# Residue replacements in a nanobody against a bacterial toxin

The surface covered by the binder spans strands, helices and loops of a toxin from candidate-phyla bacteria, and it mixes aliphatic and aromatic side chains with polar and charged ones. The target sequence may be a single domain of that toxin.

Target sequence: MGYSINFNVEKNQLLKESRGICFDDVINALERHMLVGNVGHPKQSKYPNQALFLIEIEAYIYVVPYVINKEKKEIYLKTVFPSRKYTKLYRRKE

Starting nanobody (VHH): DVQLVESGGGLVQPGGSLRLSCAASGFTISTRLMGWFRQAPGKEREFIGSIIPNTGVTFYAVSEKGRFTISRDNSKNTLYLQMNSLRPEDTAVYYCAAIASYSYGVRNYWGQGTLVTVSS

A model of the two together, with the target as the first chain:
Amino acid sequence: MGYSINFNVEKNQLLKESRGICFDDVINALERHMLVGNVGHPKQSKYPNQALFLIEIEAYIYVVPYVINKEKKEIYLKTVFPSRKYTKLYRRKE
Amino acid sequence: DVQLVESGGGLVQPGGSLRLSCAASGFTISTRLMGWFRQAPGKEREFIGSIIPNTGVTFYAVSEKGRFTISRDNSKNTLYLQMNSLRPEDTAVYYCAAIASYSYGVRNYWGQGTLVTVSS
Repeated sequence: MGYSINFNVEKNQLLKESRGICFDDVINALERHMLVGNVGHPKQSKYPNQALFLIEIEAYIYVVPYVINKEKKEIYLKTVFPSRKYTKLYRRKE
Repeated sequence: DVQLVESGGGLVQPGGSLRLSCAASGFTISTRLMGWFRQAPGKEREFIGSIIPNTGVTFYAVSEKGRFTISRDNSKNTLYLQMNSLRPEDTAVYYCAAIASYSYGVRNYWGQGTLVTVSS
């Protein structure tokens, strides 16, 4: 049985209003095979239980930190933000 | 070279079950984000679900309400899709995909697909 994908609803609205991109966009990207990577969080000492989804939306790479809660069978999305670093890395390979 | 080979498709009656396999070579399957997709004639490719590397956690498209199960066997370097309660609407070519990380270059790898036909 698969895990559910959840997030904070109030954070979702804030992201939509302040950044023009939100967790609903992330869910849509996952279902449209726009997921281009999954990496461990680079600061493991600070965020030991977090990993990152990398998704491509309109030729730009977004980073989605998430945590896995095994007891709830839940993938919990923490935030979403654009990444100049990953966008450069992904574009140079094309 | 990375290669994905799907197998296990065929003709099955409505209500039946089928298990698809995706044999991987050129990489270790547990280190990549893997997924299953399908494409019916005249339709866009549709996401079924994925399995997260290292943890083995699976997640599915909202539309896939528990009839399909993704698993993997790391010793055989093989990904599976168990399909139950099949319906004619499930008729499609089924693809597995390995999704690139930036550490290994930007390239999603797809198999050639395996045809599943659900018909009386």

All structures and binding outcomes here come from computation, not experiment. Numbering is sequential along each chain and follows no antibody scheme. Each candidate carries replacements in the binder and is compared with the reference, the best design so far, from which it is made.

## p.Ile52Asn, p.Tyr102Phe, p.Ser103His and p.Gly105Thr

With p.Ile52Asn, p.Tyr102Phe, p.Ser103His and p.Gly105Thr, affinity is predicted to decrease sharply. In the reference, Ile52 of CDR2 rests against target Phe53 and Tyr66, while Tyr102 of CDR3 meets target Val39, Tyr86, Leu89 and Tyr90. Binder Ser103 and Gly105 make little contact. The candidate cannot be placed reliably. A polar amide plausibly suits the aromatic patch poorly, but no replacement is isolated.

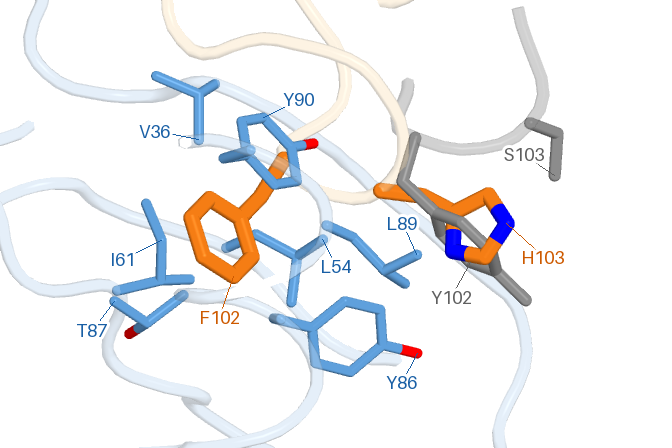
p.Tyr102Phe and p.Ser103His overlaid on the reference pose near target Tyr86, Leu89 and Tyr90, with old side chains gray, new ones orange and target residues blue. Throughout, dashed lines are the polar contacts of just the one model drawn; only those that persist from model to model count as bonds in the text.

## p.Leu33Phe, p.Phe59Asp, p.Ala100Gly and p.Val106Leu

Carrying p.Leu33Phe, p.Phe59Asp, p.Ala100Gly and p.Val106Leu, the binder forms a far weaker predicted interaction than the reference. Binder Leu33 in CDR1 originally contacts target Leu35 and Asn38, and Phe59 in CDR2 covers target Ile5, Leu30 and Ile75. In CDR3, Ala100 skims the surface and Val106 meets target Tyr90 and Lys93. No dependable pose emerges. A carboxylate facing the aliphatic patch is a likely cost, although the other replacements may contribute.

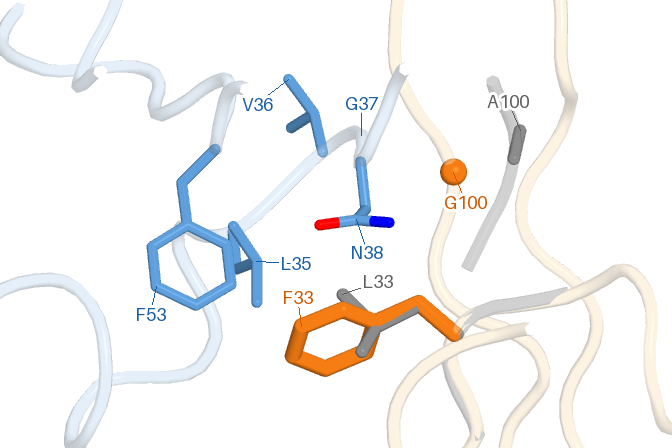
p.Leu33Phe and p.Ala100Gly overlaid on the reference pose near target Leu35, Val36 and Asn38.

## p.Leu33Asn

Against the target, the p.Leu33Asn variant is predicted to perform far worse than the reference. Its placement is uncertain, so new contacts cannot be assigned. Asparagine is close to leucine in size but polar, which suggests that nonpolar contact beside target Leu35 matters.

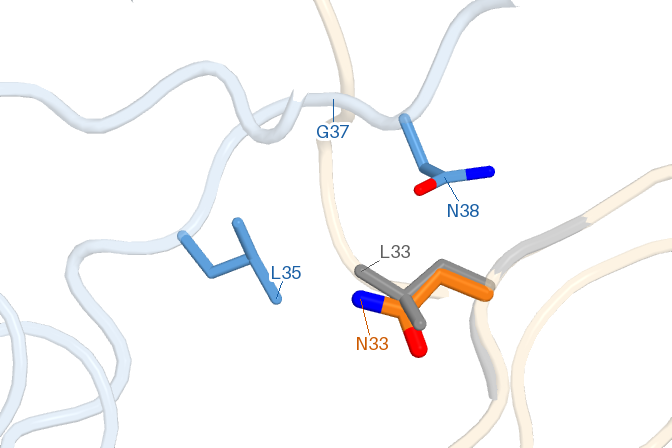
p.Leu33Asn overlaid on the reference pose near target Leu35, Gly37 and Asn38.

## p.Tyr102Gln and p.Val106Tyr

With p.Tyr102Gln and p.Val106Tyr, affinity is expected to stay about the same, and the reference stands. Binder Gln102 only grazes target Tyr90, giving up the tyrosine's broad packing and backbone hydrogen bond. Binder position 106 moves from target Tyr90 and Lys93 to Val36. Either the old contacts are dispensable or the new ring compensates.

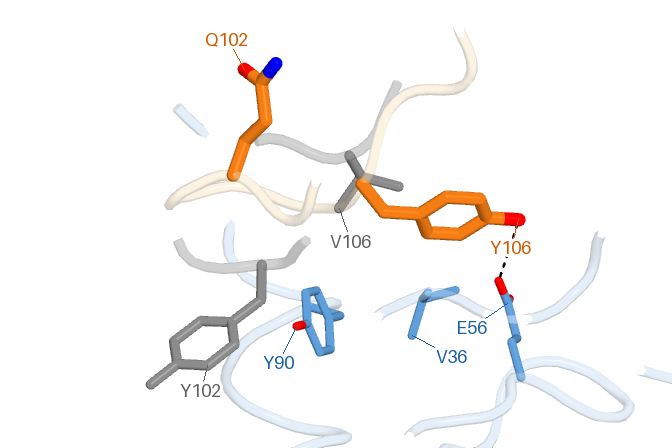
p.Tyr102Gln and p.Val106Tyr near target Val36, Glu56 and Tyr90, with the old binder overlaid on the new pose.

## p.Ala100Tyr

Carrying p.Ala100Tyr, the binder forms a modelled interaction that roughly matches that of the reference, so the replacement is not kept. The alanine lightly contacts target Val36 and Gly37, whereas the tyrosine finds no lasting partner. Binder Tyr102 also loses its packing with target Val39, Tyr86 and Tyr90, suggesting that this packing contributes little.

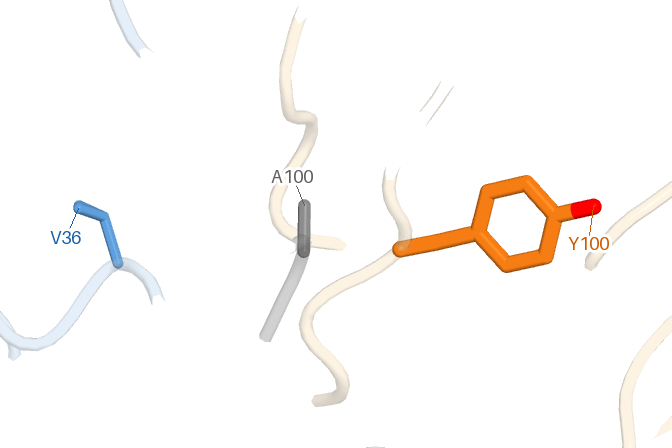
p.Ala100Tyr shown with target Val36.

## p.Leu33Ile, p.Pro53Ser, p.Thr55Tyr and p.Tyr102Val

The variant with p.Leu33Ile, p.Pro53Ser, p.Thr55Tyr and p.Tyr102Val is predicted to perform worse than the reference. All the original residues touch the target, with binder Pro53 against target Asn38 and binder Thr55 against target Ile68. Removing proline may loosen CDR2, and tyrosine may crowd its edge, but without a trustworthy pose the cause remains open.

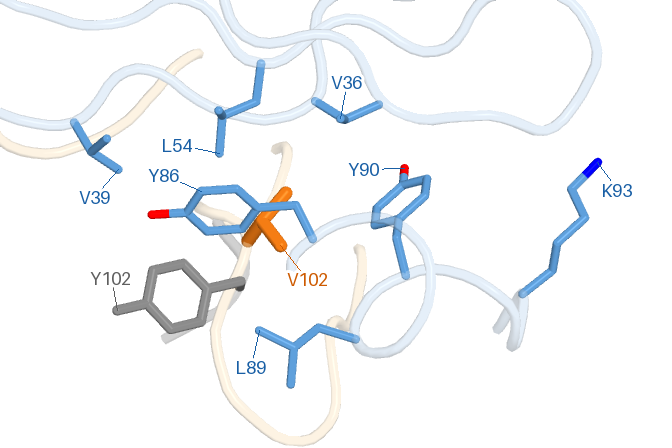
p.Tyr102Val shown with target Val39, Tyr86, Leu89 and Tyr90.

## p.Leu33Gln, p.Val57Phe, p.Ser101Ile and p.Tyr102Lys

With p.Leu33Gln, p.Val57Phe, p.Ser101Ile and p.Tyr102Lys, predicted affinity falls steeply. In the reference, Val57 of CDR2 sits among target Tyr3, Ile68 and Ile75, while Ser101 of CDR3 brushes target Val36 and Tyr90. The new complex is poorly defined. Phenylalanine may overfill the valine's space, and glutamine again puts an amide at binder position 33, but these effects cannot be separated from the CDR3 changes.

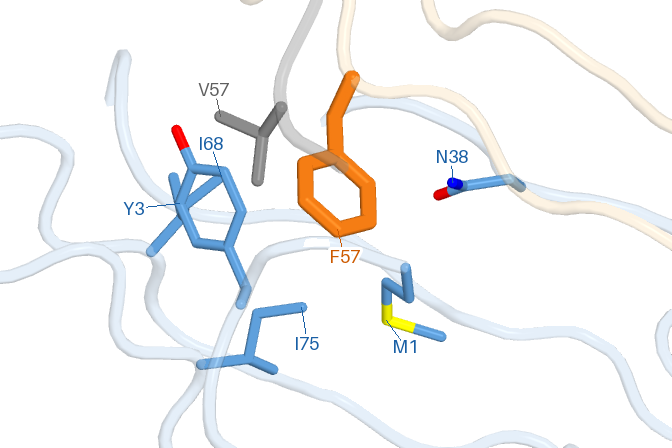
p.Val57Phe shown with target Tyr3, Ile68 and Ile75.

## p.Ile52Met

Carrying p.Ile52Met, the binder is expected to interact far more weakly than the reference. No reliable arrangement replaces the isoleucine's fit against target Phe53 and Tyr66. Methionine is also hydrophobic, so this site appears to depend on shape, favoring a compact, branched side chain over a long, flexible one.

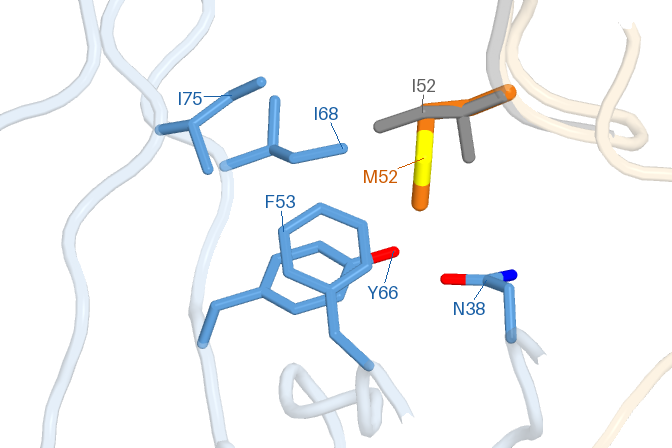
p.Ile52Met overlaid on the reference pose near target Phe53, Tyr66 and Ile75.

## p.Leu33Met and p.Val106Ala

The variant with p.Leu33Met and p.Val106Ala is computed to perform on par with the reference and is not retained. Binder Met33 keeps contact with target Leu35 and Asn38 and reaches target Phe53, which binder Ile52 now leaves. Binder Ala106 and Tyr102 both lose their packing with target Tyr90. Gains and losses may cancel, and position 33 seems to accept another nonpolar chain.

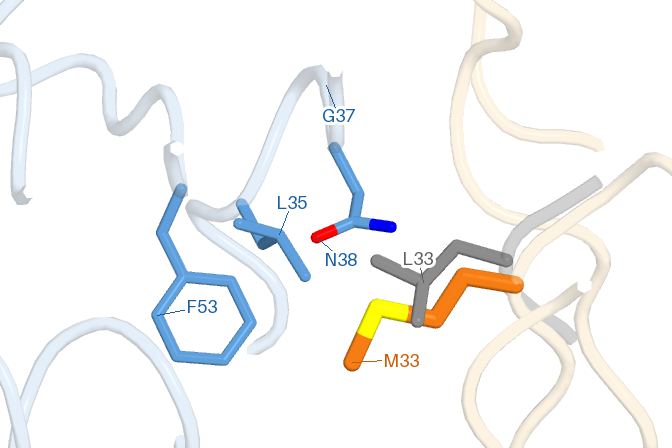
p.Leu33Met shown with target Leu35, Asn38 and Phe53.

## p.Ile99Ser

With p.Ile99Ser, affinity is predicted to increase, and this candidate becomes the reference. Ile99 of CDR3 leans on target Val36, whereas serine lies lightly along target Met34 through Gly37. Binder Tyr102 loses contact with target Tyr86. These contacts do not explain the gain, although a small hydroxyl side chain may sit more easily beside the target backbone.

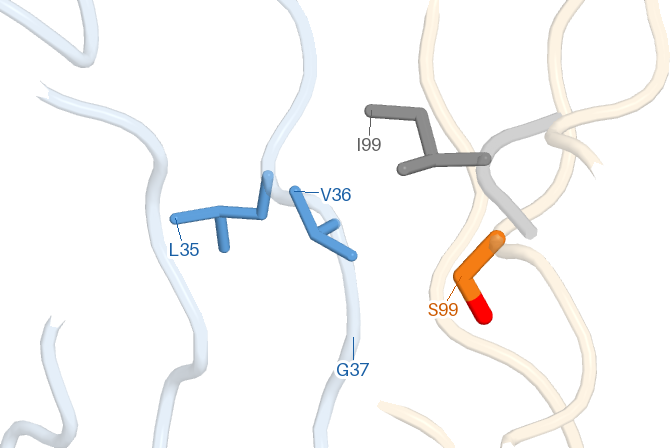
p.Ile99Ser shown with target Leu35, Val36 and Gly37.

## p.Phe59Tyr and p.Ala97Leu

Carrying p.Phe59Tyr and p.Ala97Leu, the binder forms a far weaker computed interaction than the reference. The pose shifts, and binder Tyr59 retains target Ile5 and Ile75 but loses Leu30. At the base of CDR3, Ala97 grazes target Met34, while leucine has no stable partner. The hydroxyl may be unwelcome in a nonpolar patch, or the bulkier leucine may disturb the loop.

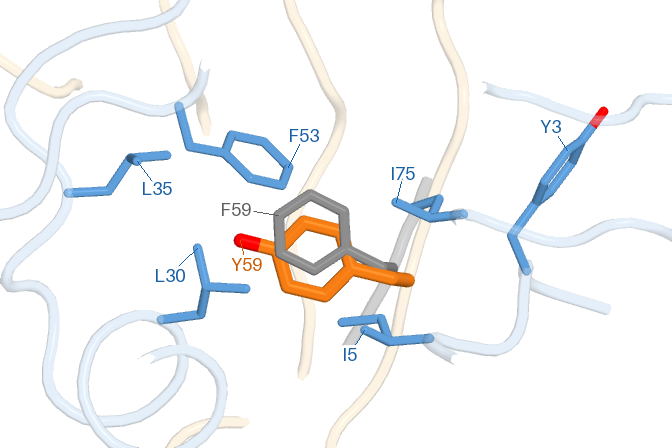
p.Phe59Tyr shown with target Ile5, Leu30 and Ile75.

## p.Leu33Tyr and p.Thr58Ala

The variant with p.Leu33Tyr and p.Thr58Ala is predicted to perform better than the reference, and both replacements carry forward. Binder Leu33 contacts target Met34 and Leu35 in the reference. In a shifted pose, tyrosine lies against target Leu30, His33 and Leu35, hydrogen-bonds to the backbone of that Leu30, and bonds through its own backbone to target His33. The backbones of binder Pro53 and Ala97 gain bonds to target Asn38 and His33, respectively, while binder Ile52 leaves target Tyr66.

Binder position 58 keeps its backbone pairing with target Tyr3. The tyrosine, offering both a ring and a hydroxyl, is therefore the likelier contributor, but it is not tested alone.

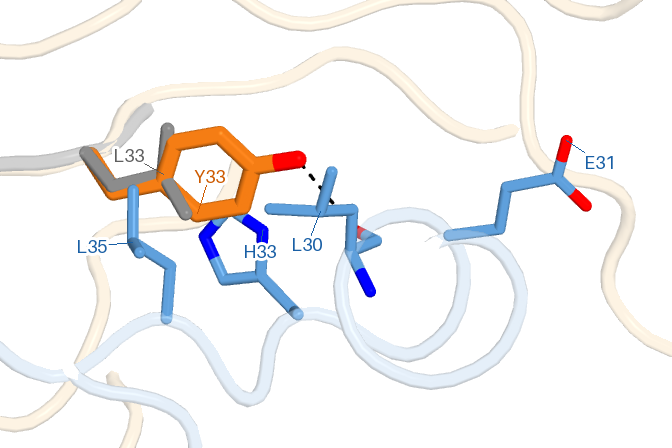
p.Leu33Tyr near target Leu30, His33 and Leu35, with the old binder overlaid on the new pose.

## p.Val106Ala

With p.Val106Ala, predicted affinity stays about level, and the reference is unchanged. Alanine keeps the valine's contact with target Lys93 and adds target Glu94. Other CDR3 residues gain packing, but binder Asn108 loses its hydrogen bond to the backbone of target His33. The loop appears to trade contacts without net benefit.

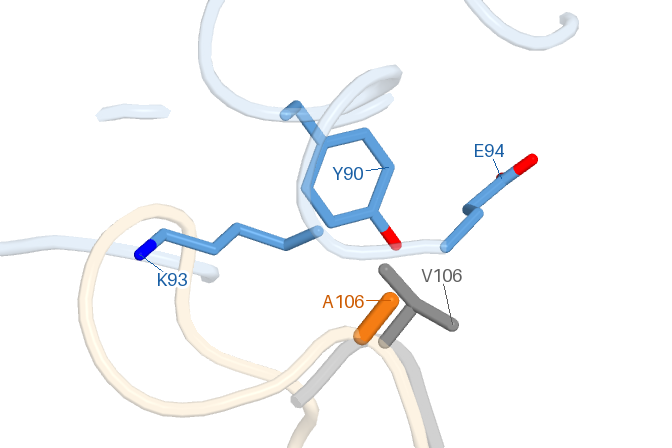
p.Val106Ala shown with target Tyr90, Lys93 and Glu94.

## p.Tyr33Leu and p.Ser99Arg

Carrying p.Tyr33Leu and p.Ser99Arg, the binder forms a weaker predicted interaction than the reference. Leucine still meets target His33 and Leu35 but lacks the tyrosine's hydrogen bonds and its contact with target Leu30. Binder Ser99, which in this reference hydrogen-bonds with target His33 and the Leu35 backbone, gives way to an arginine that lies along target Met34 and Val36 and forms a salt bridge with target Glu56. The charge pair apparently does not repay the combined losses.

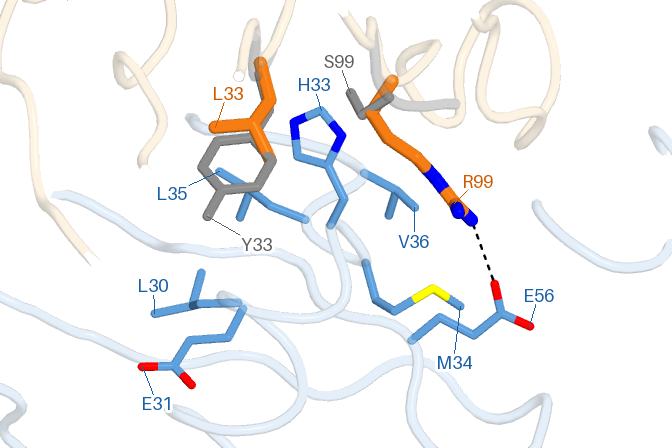
p.Tyr33Leu and p.Ser99Arg shown with target Leu30, His33, Leu35 and Glu56.

## p.Ser99Thr, p.Ser101Ala, p.Tyr102Thr and p.Val106Ala

The variant with p.Ser99Thr, p.Ser101Ala, p.Tyr102Thr and p.Val106Ala is expected to perform better than the reference and takes its place. Binder Thr99 hydrogen-bonds to both the backbone and side chain of target His33, and binder Ala101 settles against target Val36 and Tyr90. Binder Thr102 gives up the tyrosine's wide packing and its backbone pairing with target Val36. Binder Ala106 moves from target Lys93 to Met34 and Glu56, bonding to the latter through its own backbone.

Binder Ser103 gains backbone pairing with target Arg92, and binder Ser50 bonds to target His33 as the backbones of binder Tyr33 and Ala97 release it. Smaller side chains at 102 and 106 may let CDR3 rearrange along the target, but the gain belongs to the set.

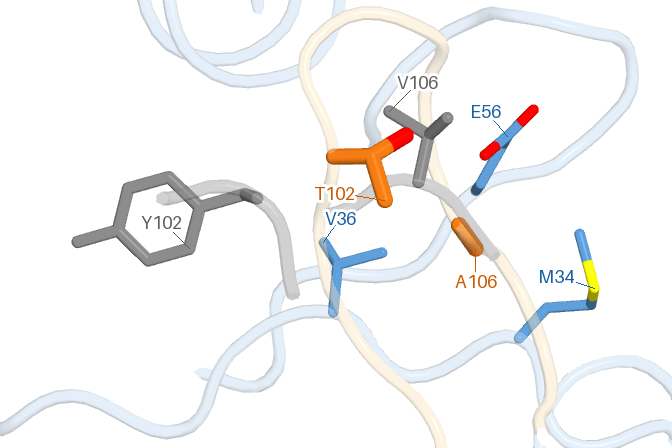
p.Tyr102Thr and p.Val106Ala near target Met34, Val36 and Glu56, with the old binder overlaid on the new pose.

## p.Ile52Leu, p.Ala101Ser, p.Tyr104Phe and p.Ala106Val

With p.Ile52Leu, p.Ala101Ser, p.Tyr104Phe and p.Ala106Val, affinity is predicted to decrease. Binder Leu52 keeps target Phe53 but loses Ile75, and binder Ser101 keeps target Val36 but loses Tyr90. Binder Phe104 drops the backbone bond to target Arg91 and only skims target Lys93. Binder Val106 adds target Val36 but no longer hydrogen-bonds to target Glu56. Bonds from binder Thr99 and Ser103 to the target backbone also thin out, so the cost may be spread over several sites.

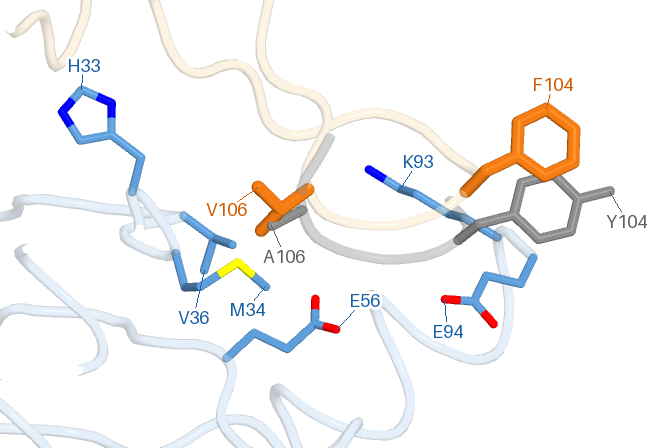
p.Ala106Val and p.Tyr104Phe shown with target Met34, Val36, Glu56 and Lys93.

## The best design and what the predictions favor

The best design carries p.Leu33Tyr, p.Thr58Ala, p.Ile99Thr, p.Ser101Ala, p.Tyr102Thr and p.Val106Ala relative to the start. It is predicted to perform far better than the starting nanobody, and its interface is modelled with confidence.

Final sequence: DVQLVESGGGLVQPGGSLRLSCAASGFTISTRYMGWFRQAPGKEREFIGSIIPNTGVAFYAVSEKGRFTISRDNSKNTLYLQMNSLRPEDTAVYYCAATAATSYGARNYWGQGTLVTVSS

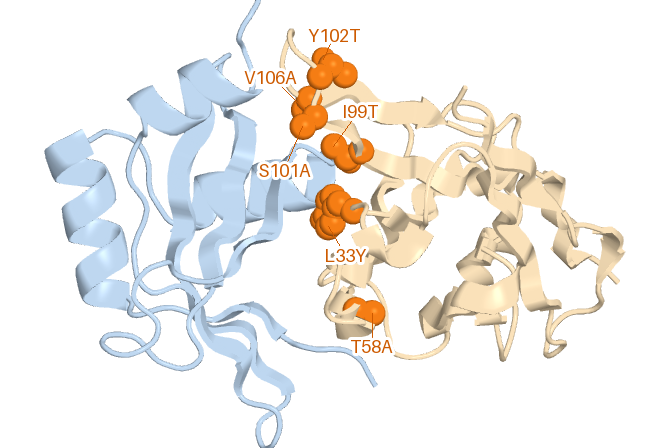
The whole final complex, with the target pale blue, the binder pale orange and side chains that differ from the start as orange spheres.

The predictions favor a closely fitted, nonpolar CDR2, with binder Ile52, Val57 and Phe59 covering target Tyr3, Ile5, Leu30, Phe53, Ile68 and Ile75. Binder position 58 pairs through its backbone as either threonine or alanine. At binder position 33, the favored designs use tyrosine, which covers target Leu35 and bonds to the target Leu30 backbone.

Around target His33, they favor small hydrogen-bonding side chains: serine or threonine at binder position 99, supported by Ser50 and Asn108. Compact residues at binder positions 101, 102 and 106 are favored as a group, alongside backbone bonds from binder residues 103 to 105 to target Tyr90 through Lys93.

The clearest choices to avoid in the binder are asparagine at 33 and methionine at 52, each predicted to be very costly alone. Polar groups at 52 or 59, added bulk at 57 or 97, and arginine at 99 also appear unfavorable, although that evidence comes only from combined replacements.